# Fitting a minibinder to the edge of an MliC family protein

The target is an MliC family protein from Paludibaculum. Its binding site consists of an exposed β-strand and the neighboring strands and loops. The starting design, a 93-residue minibinder, pairs a strand with that edge and rests its helices alongside.

Target sequence: MLLASTLASATDLVVTLPGSKLLSRKVVQYSCDASAVKIGLPAVPFDVEYINGSGNNLATVPILGGLLIFANVSSASGARYAAQQYIWWEAKGSATLYLDSPAQKDKSVCQPVTRK

Starting binder: SYTLTLEQIPDGLKITFPADQMTPSQLMNILYPLIRFLRAMMRALAYSRPESREEEEEEEEEERRLRRAERRLRRIIAALEEEEEEERRRRAA

Here is the predicted structure of the unmutated complex.
Amino acid sequence: MLLASTLASATDLVVTLPGSKLLSRKVVQYSCDASAVKIGLPAVPFDVEYINGSGNNLATVPILGGLLIFANVSSASGARYAAQQYIWWEAKGSATLYLDSPAQKDKSVCQPVTRK
Amino acid sequence: SYTLTLEQIPDGLKITFPADQMTPSQLMNILYPLIRFLRAMMRALAYSRPESREEEEEEEEEERRLRRAERRLRRIIAALEEEEEEERRRRAA
């Protein structure tokens, strides 16, 4: 049946998140410690984009050559974002990527890069 | 690997997924956080206090747009879950 092939077509999937009047966007460039590549972050400075929607945020983080979208989750301190098994935790001017798994203790600490 | 594209447009934030380069599992891992984000925006609208009829109507329309976007994401996820289930059945046979 040809209809099944059109549903599974190779065209990109496009999603529009409404609420542009409630969104603000901020880009922060980070440089991370030596553990970055092991956990999947780039070895060179990279951009993270924070998208704020009415007090809730998304963060886009490059991991393993792709871009993951993290959603803000509850946190006792700082801002905590989750995507797949990853946690991106922003506190006290730095950010940490770690795996949300008791069996995996890998993490990388990242600092904002000051632009001139 | 894959690259997402994010583009600010008048109707909101447009996200393009290269679905032919992503597994169903990779897609779902991004789509679920987007649903959480949409529901958080709907909660924020529920706590707002519009000061005019025009403002109230705009918020009602925005809430309808958010609900439609969530329903679409959930339909996509359901299709992806069925695709994974069919693949598991084929491999078990």

All structures and binding effects here are computed, not measured. Each candidate carries substitutions in the parent sequence, the best binder so far. Target residues are identified as such; all others are the binder's.

## 1. I76Q

Problem: Following I76Q, how does binding compare with that of the parent sequence?

Solution: It is predicted to be comparable. In the second helix, glutamine rests against target L13 as isoleucine does, suggesting that this spot tolerates a polar side chain. Elsewhere, L31 reaches target L13, while R72 loses its hydrogen bond to target V14. The parent stays.

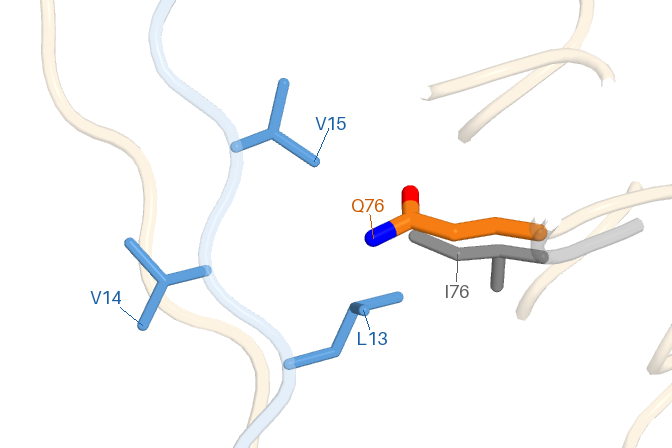
I76Q beside target L13, V14 and V15, with the old side chain gray, the new one orange and target residues blue. Throughout, dashed lines are the polar contacts of just the one model drawn; the discussion ignores those that don't recur across predictions.

## 2. R65W

Problem: Would R65W strengthen the binder's grip?

Solution: No, the predicted grip weakens. This second-helix position keeps its contact with target P18 and adds target T16, but A69 loses touch with target P18. The bulky tryptophan may shift how the helix sits. Arginine stays.

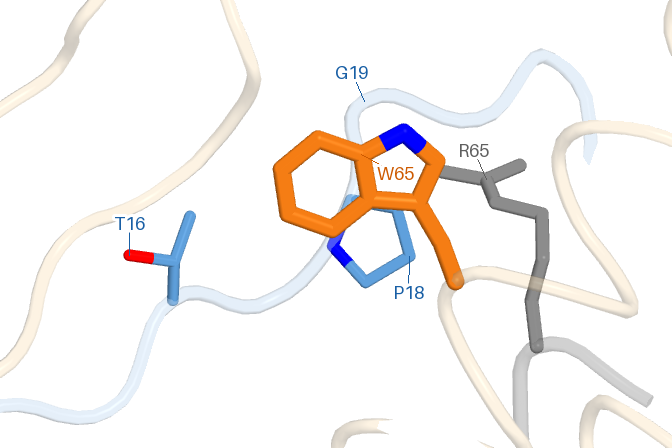
R65W with target T16, P18 and G19.

## 3. P18I and L38F

Problem: Would the P18I/L38F candidate bind more weakly than the parent sequence, or more strongly?

Solution: Far more weakly, by prediction, with no reliable bound structure. In the parent, binder P18 only grazes target D12, while L38 in the first helix leans on target L17. Phenylalanine could crowd that contact, or removing proline could alter the second strand. Neither is kept.

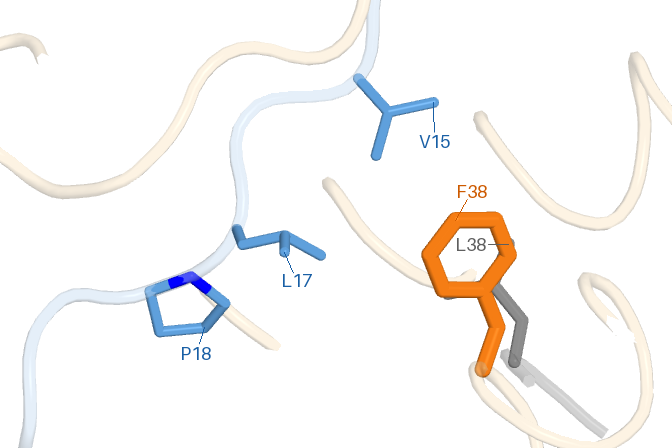
L38F with target V15, L17 and P18.

## 4. S1G and F17R

Problem: With S1G and F17R, how does the binder compare with its parent?

Solution: It is predicted to bind far worse, and its placement is uncertain. The parent's S1 touches target G65, while F17 pairs with the backbone of target L13 and covers target L13 and V15. A charge in that greasy patch is a plausible culprit, though S1G may contribute. Both are dropped.

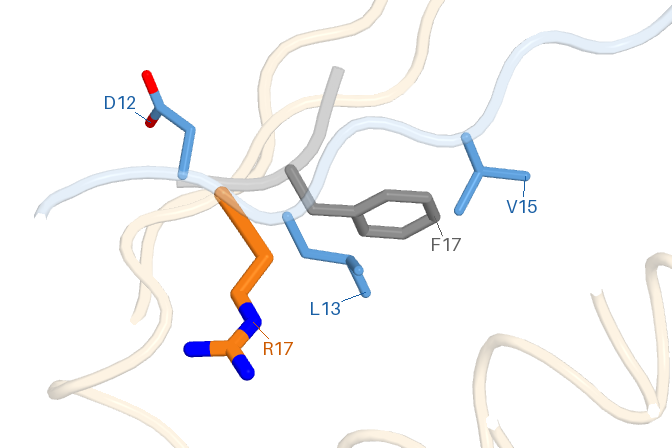
F17R with target D12, L13 and V15.

## 5. P33Y

Problem: Would P33Y tighten the hold on the target?

Solution: No, it is expected to loosen it. Proline in the first helix sits against target A71, whereas the tyrosine candidate has no dependable docking position. A large aromatic ring may not fit here. The parent stands.

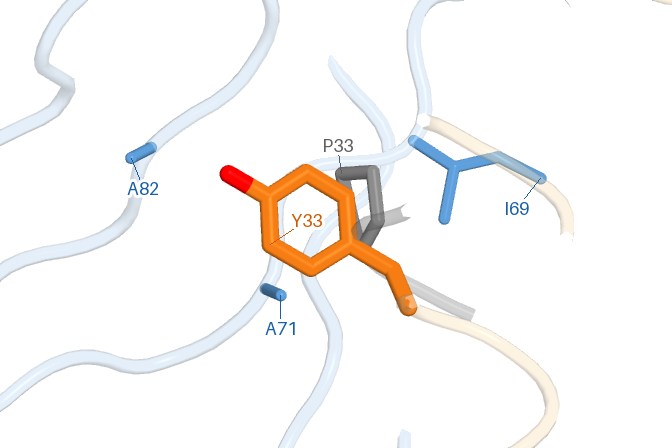
P33Y with target I69, A71 and A82.

## 6. L4I

Problem: Would the L4I candidate be a weaker or stronger binder than its parent?

Solution: Probably neither; the predictions are roughly equal. Leucine in the opening loop contacts target L67 and I69, while isoleucine only brushes target L67. New contacts elsewhere, with target L23 and T11, may compensate. Leucine stays.

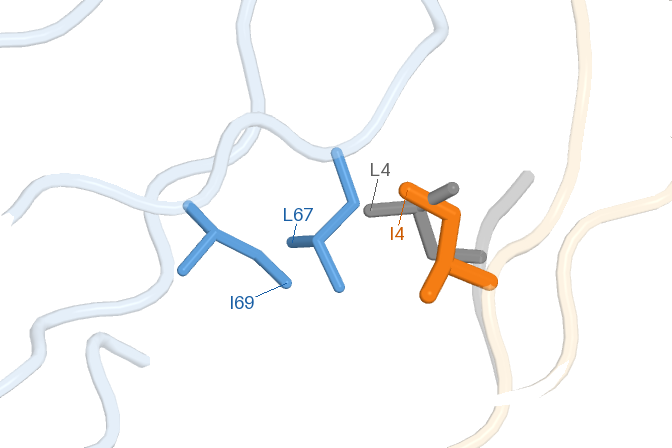
L4I with target L67 and I69.

## 7. I30Q

Problem: Following I30Q, how does the binder measure up to the parent sequence?

Solution: It is predicted to bind better. Isoleucine in the first helix rests on target I69. Glutamine instead hydrogen-bonds to that residue's backbone and lies against target L68, so its amide may help anchor the helix. Meanwhile, A19 and D20 form backbone bonds with target T11, and D20 no longer sits near the like-charged target D12. I30Q is carried forward.

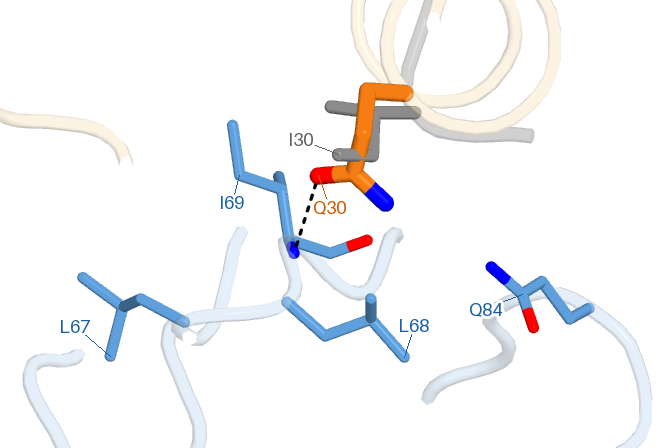
I30Q with target L67, L68, I69 and Q84.

## 8. A40V and L73Y

Problem: Would A40V and L73Y strengthen binding?

Solution: No, predicted binding falls sharply, and no trustworthy complex emerges. In the parent, A40 nestles against target N56 and bonds to it through its own backbone, while L73 meets target V15. Both helix positions grow, so either could cause crowding. The pair is discarded.

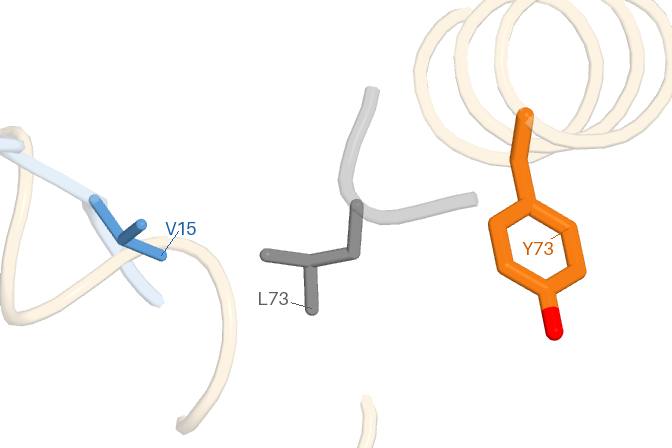
L73Y near target V15, with the candidate laid onto the parent's pose.

## 9. D11E and F37Y

Problem: Would the D11E/F37Y candidate bind more weakly or more strongly than its parent?

Solution: More strongly, the prediction says. Loop position 11 only skims the target with either acid. In the first helix, tyrosine keeps phenylalanine's contacts with target L17, N56 and L58 but not target N57. Elsewhere, Y2 engages target G65 and G66, Q8 reaches target L23, and A40 releases target N56. The gain may reflect this resettling, and neither substitution can be credited alone. Both are carried forward.

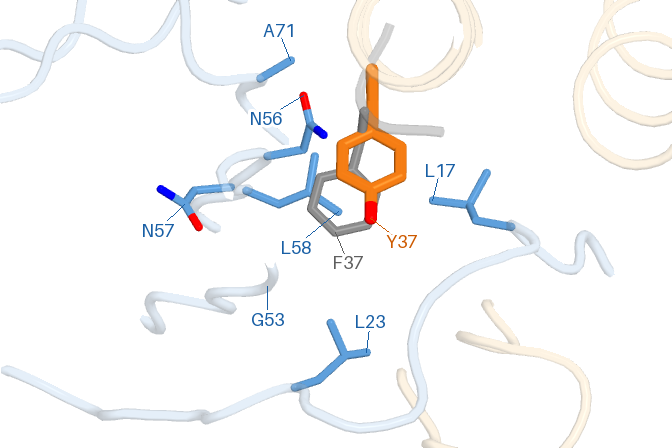
F37Y with target L17, L23, G53, N56, N57, L58 and A71.

## 10. L13I and K14I

Problem: After L13I and K14I, how does binding compare with the parent's?

Solution: It is computed to be far worse. In the second strand, position 13 keeps its backbone bond to target L17 but stops packing against it, and position 14 largely withdraws from target V14. Hydrogen bonds to target G65 and R25 also disappear. Isoleucine generally suits strands, but this pair seems to fit poorly and is dropped.

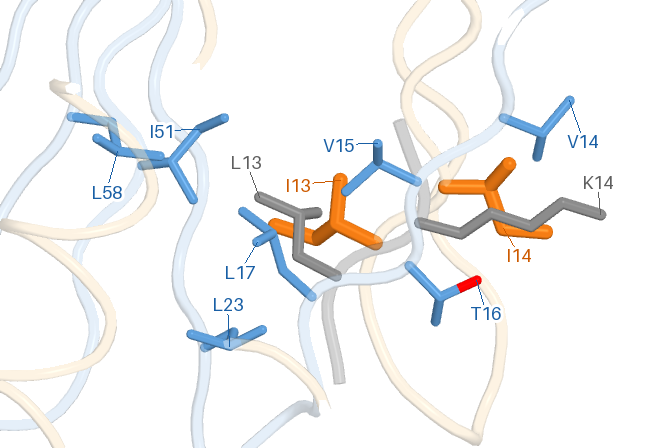
L13I and K14I with target V14, V15, T16, L17, L23, I51 and L58.

## 11. K14R and I15V

Problem: Would K14R and I15V improve the grip?

Solution: No, the modelled grip is far weaker. Arginine keeps the contact with target V14 and adds a salt bridge to target D12. However, position 15 leaves target L17 and I69, and its backbone bond moves from target V15 to target L13. Disturbed strand pairing may outweigh the salt bridge. The parent is unchanged.

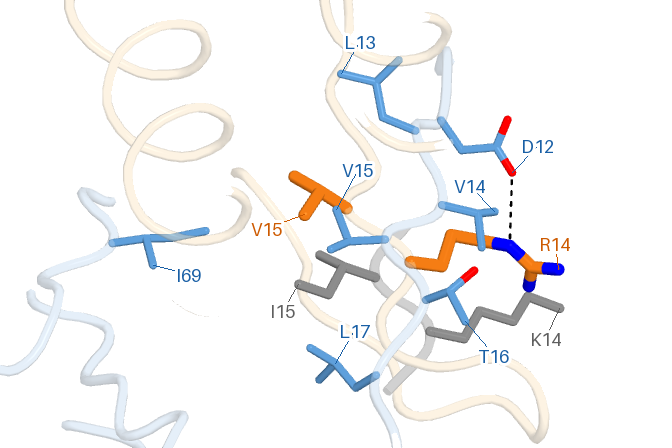
K14R and I15V with target D12 through L17 and I69.

## 12. L34Y and L38E

Problem: Would the L34Y/L38E candidate be weaker or stronger than the parent sequence?

Solution: Far weaker in predicted binding, with no convincing bound arrangement. Both first-helix leucines cover target L17, and L34 also meets target I69. Extra bulk, a buried charge or both could spoil this hydrophobic cluster. The leucines stay.

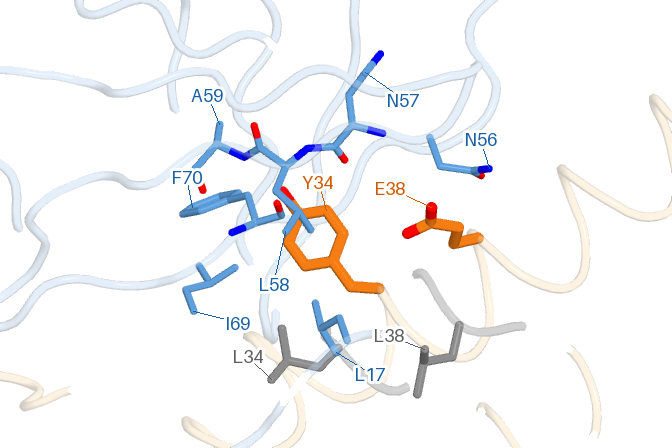
L34Y and L38E laid onto the parent's pose, near target L17, N56 through A59, I69 and F70.

## 13. E7D and P33V

Problem: Following E7D and P33V, how does the binder compare with its parent?

Solution: It is expected to bind better. Position 7, in the first strand, only grazes target R25 either way. Proline 33 touches target A83 in this parent, whereas valine also reaches target I69, F70 and A71. A compact hydrophobic side chain seems to suit the patch, although its effect is not separated from that of E7D. Both are carried forward.

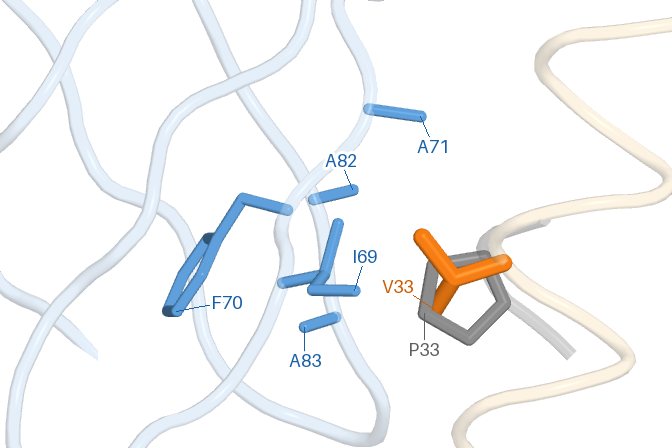
P33V with target I69, F70, A71, A82 and A83.

## 14. I15V

Problem: Would I15V alone strengthen the grip?

Solution: No, predicted binding stays roughly where it was. The shorter valine loses target I69 but keeps the backbone bond to target V15 and the contact with target L17. Candidate 11's decline may therefore stem from K14R or the combination, though the parent differs. Isoleucine stays.

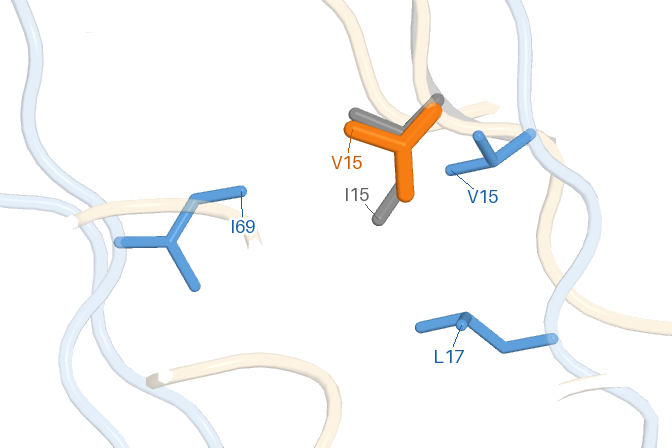
I15V with target V15, L17 and I69.

## 15. I15L

Problem: Would the I15L candidate bind more weakly or more strongly than the parent sequence?

Solution: Far more weakly, according to the prediction. Like valine, leucine keeps target V15 and L17 and loses target I69, so local contacts do not explain the difference. Farther away, backbone bonds to target L67 and T11 vanish. The β-branching shared by isoleucine and valine may help hold this strand in shape. I15L is dropped.

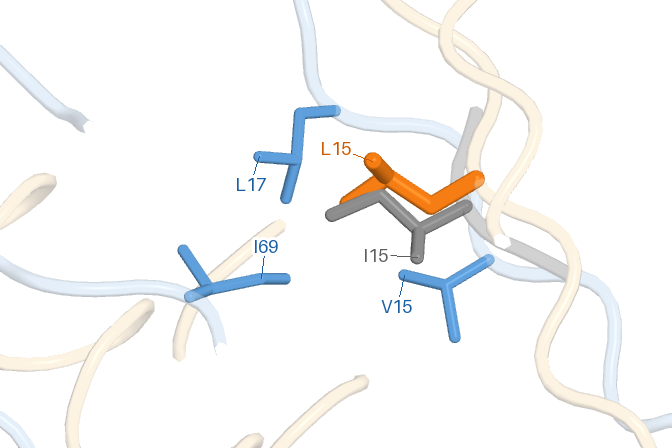
I15L with target V15, L17 and I69.

## 16. A19R and N29Q

Problem: With A19R and N29Q, how does binding compare with the parent's?

Solution: The two are predicted to bind comparably. Loop position 19 trades a backbone bond with target T11 for packing against target T11 and D12, perhaps an even exchange. Helix position 29 touches target Q84 with either amide. Neither substitution is kept.

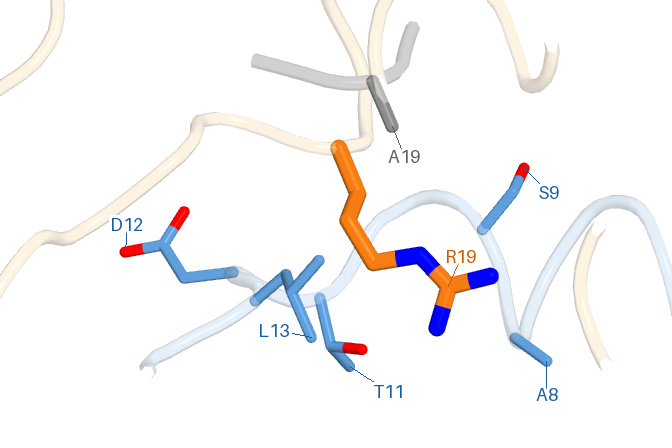
A19R with target A8, S9, T11, D12 and L13.

## 17. Y2T and T16N

Problem: Would Y2T and T16N strengthen the hold on the target?

Solution: No, the computed hold weakens. Tyrosine in the opening loop makes backbone bonds with target G65 and L67 and lies against target G66 and L67, while threonine makes no lasting contact. Strand position 16 gains a hydrogen bond to target D12 but leaves target V14, and D20 releases target T11. These losses seem to outweigh the new bond. The parent stays.

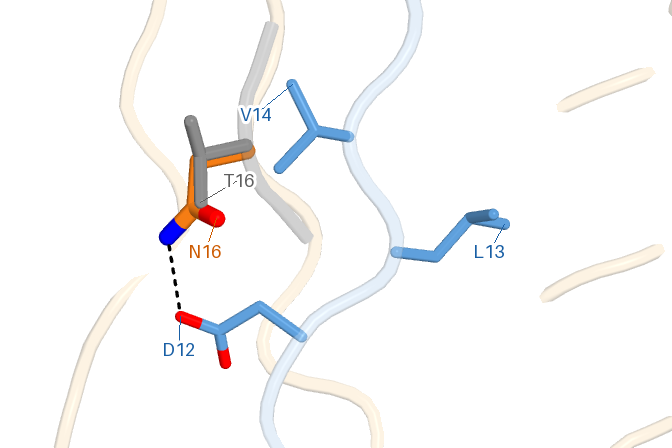
T16N with target D12, L13 and V14.

## What this target wants from a binder

The best design is candidate 13, which carries E7D, D11E, I30Q, P33V and F37Y. It is predicted to bind far better than the starting design, with a confidently modelled interface.

Final binder: SYTLTLDQIPEGLKITFPADQMTPSQLMNQLYVLIRYLRAMMRALAYSRPESREEEEEEEEEERRLRRAERRLRRIIAALEEEEEEERRRRAA

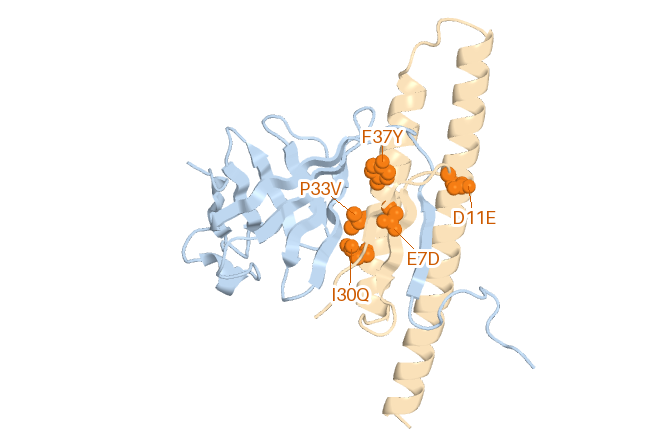
The final complex, with the target pale blue, the binder pale orange and side chains that differ from the start as orange spheres.

The predictions favor a binder strand whose L13, I15 and F17 pair with the backbones of target L17, V15 and L13, respectively. These positions appear to need hydrophobic side chains, with β-branched isoleucine or valine at 15. Backbone bonds from Y2, A19 and D20 extend the interface into the loops.

In the first helix, the favored design has glutamine at 30 to reach the backbone of target I69, compact valine at 33, and L34, aromatic Y37 and L38 around target L17. The second helix covers target L13, V15 and P18, and tolerates glutamine at 76.

The predictions argue against large rings at 33 and 65, and against leucine at 15. Paired substitutions suggest, less certainly, avoiding charge at 17 or 38, extra bulk at 34, 38, 40 or 73, and replacement of Y2, L13 or K14. An added salt bridge or hydrogen bond is not expected to pay for disrupted backbone pairing and packing.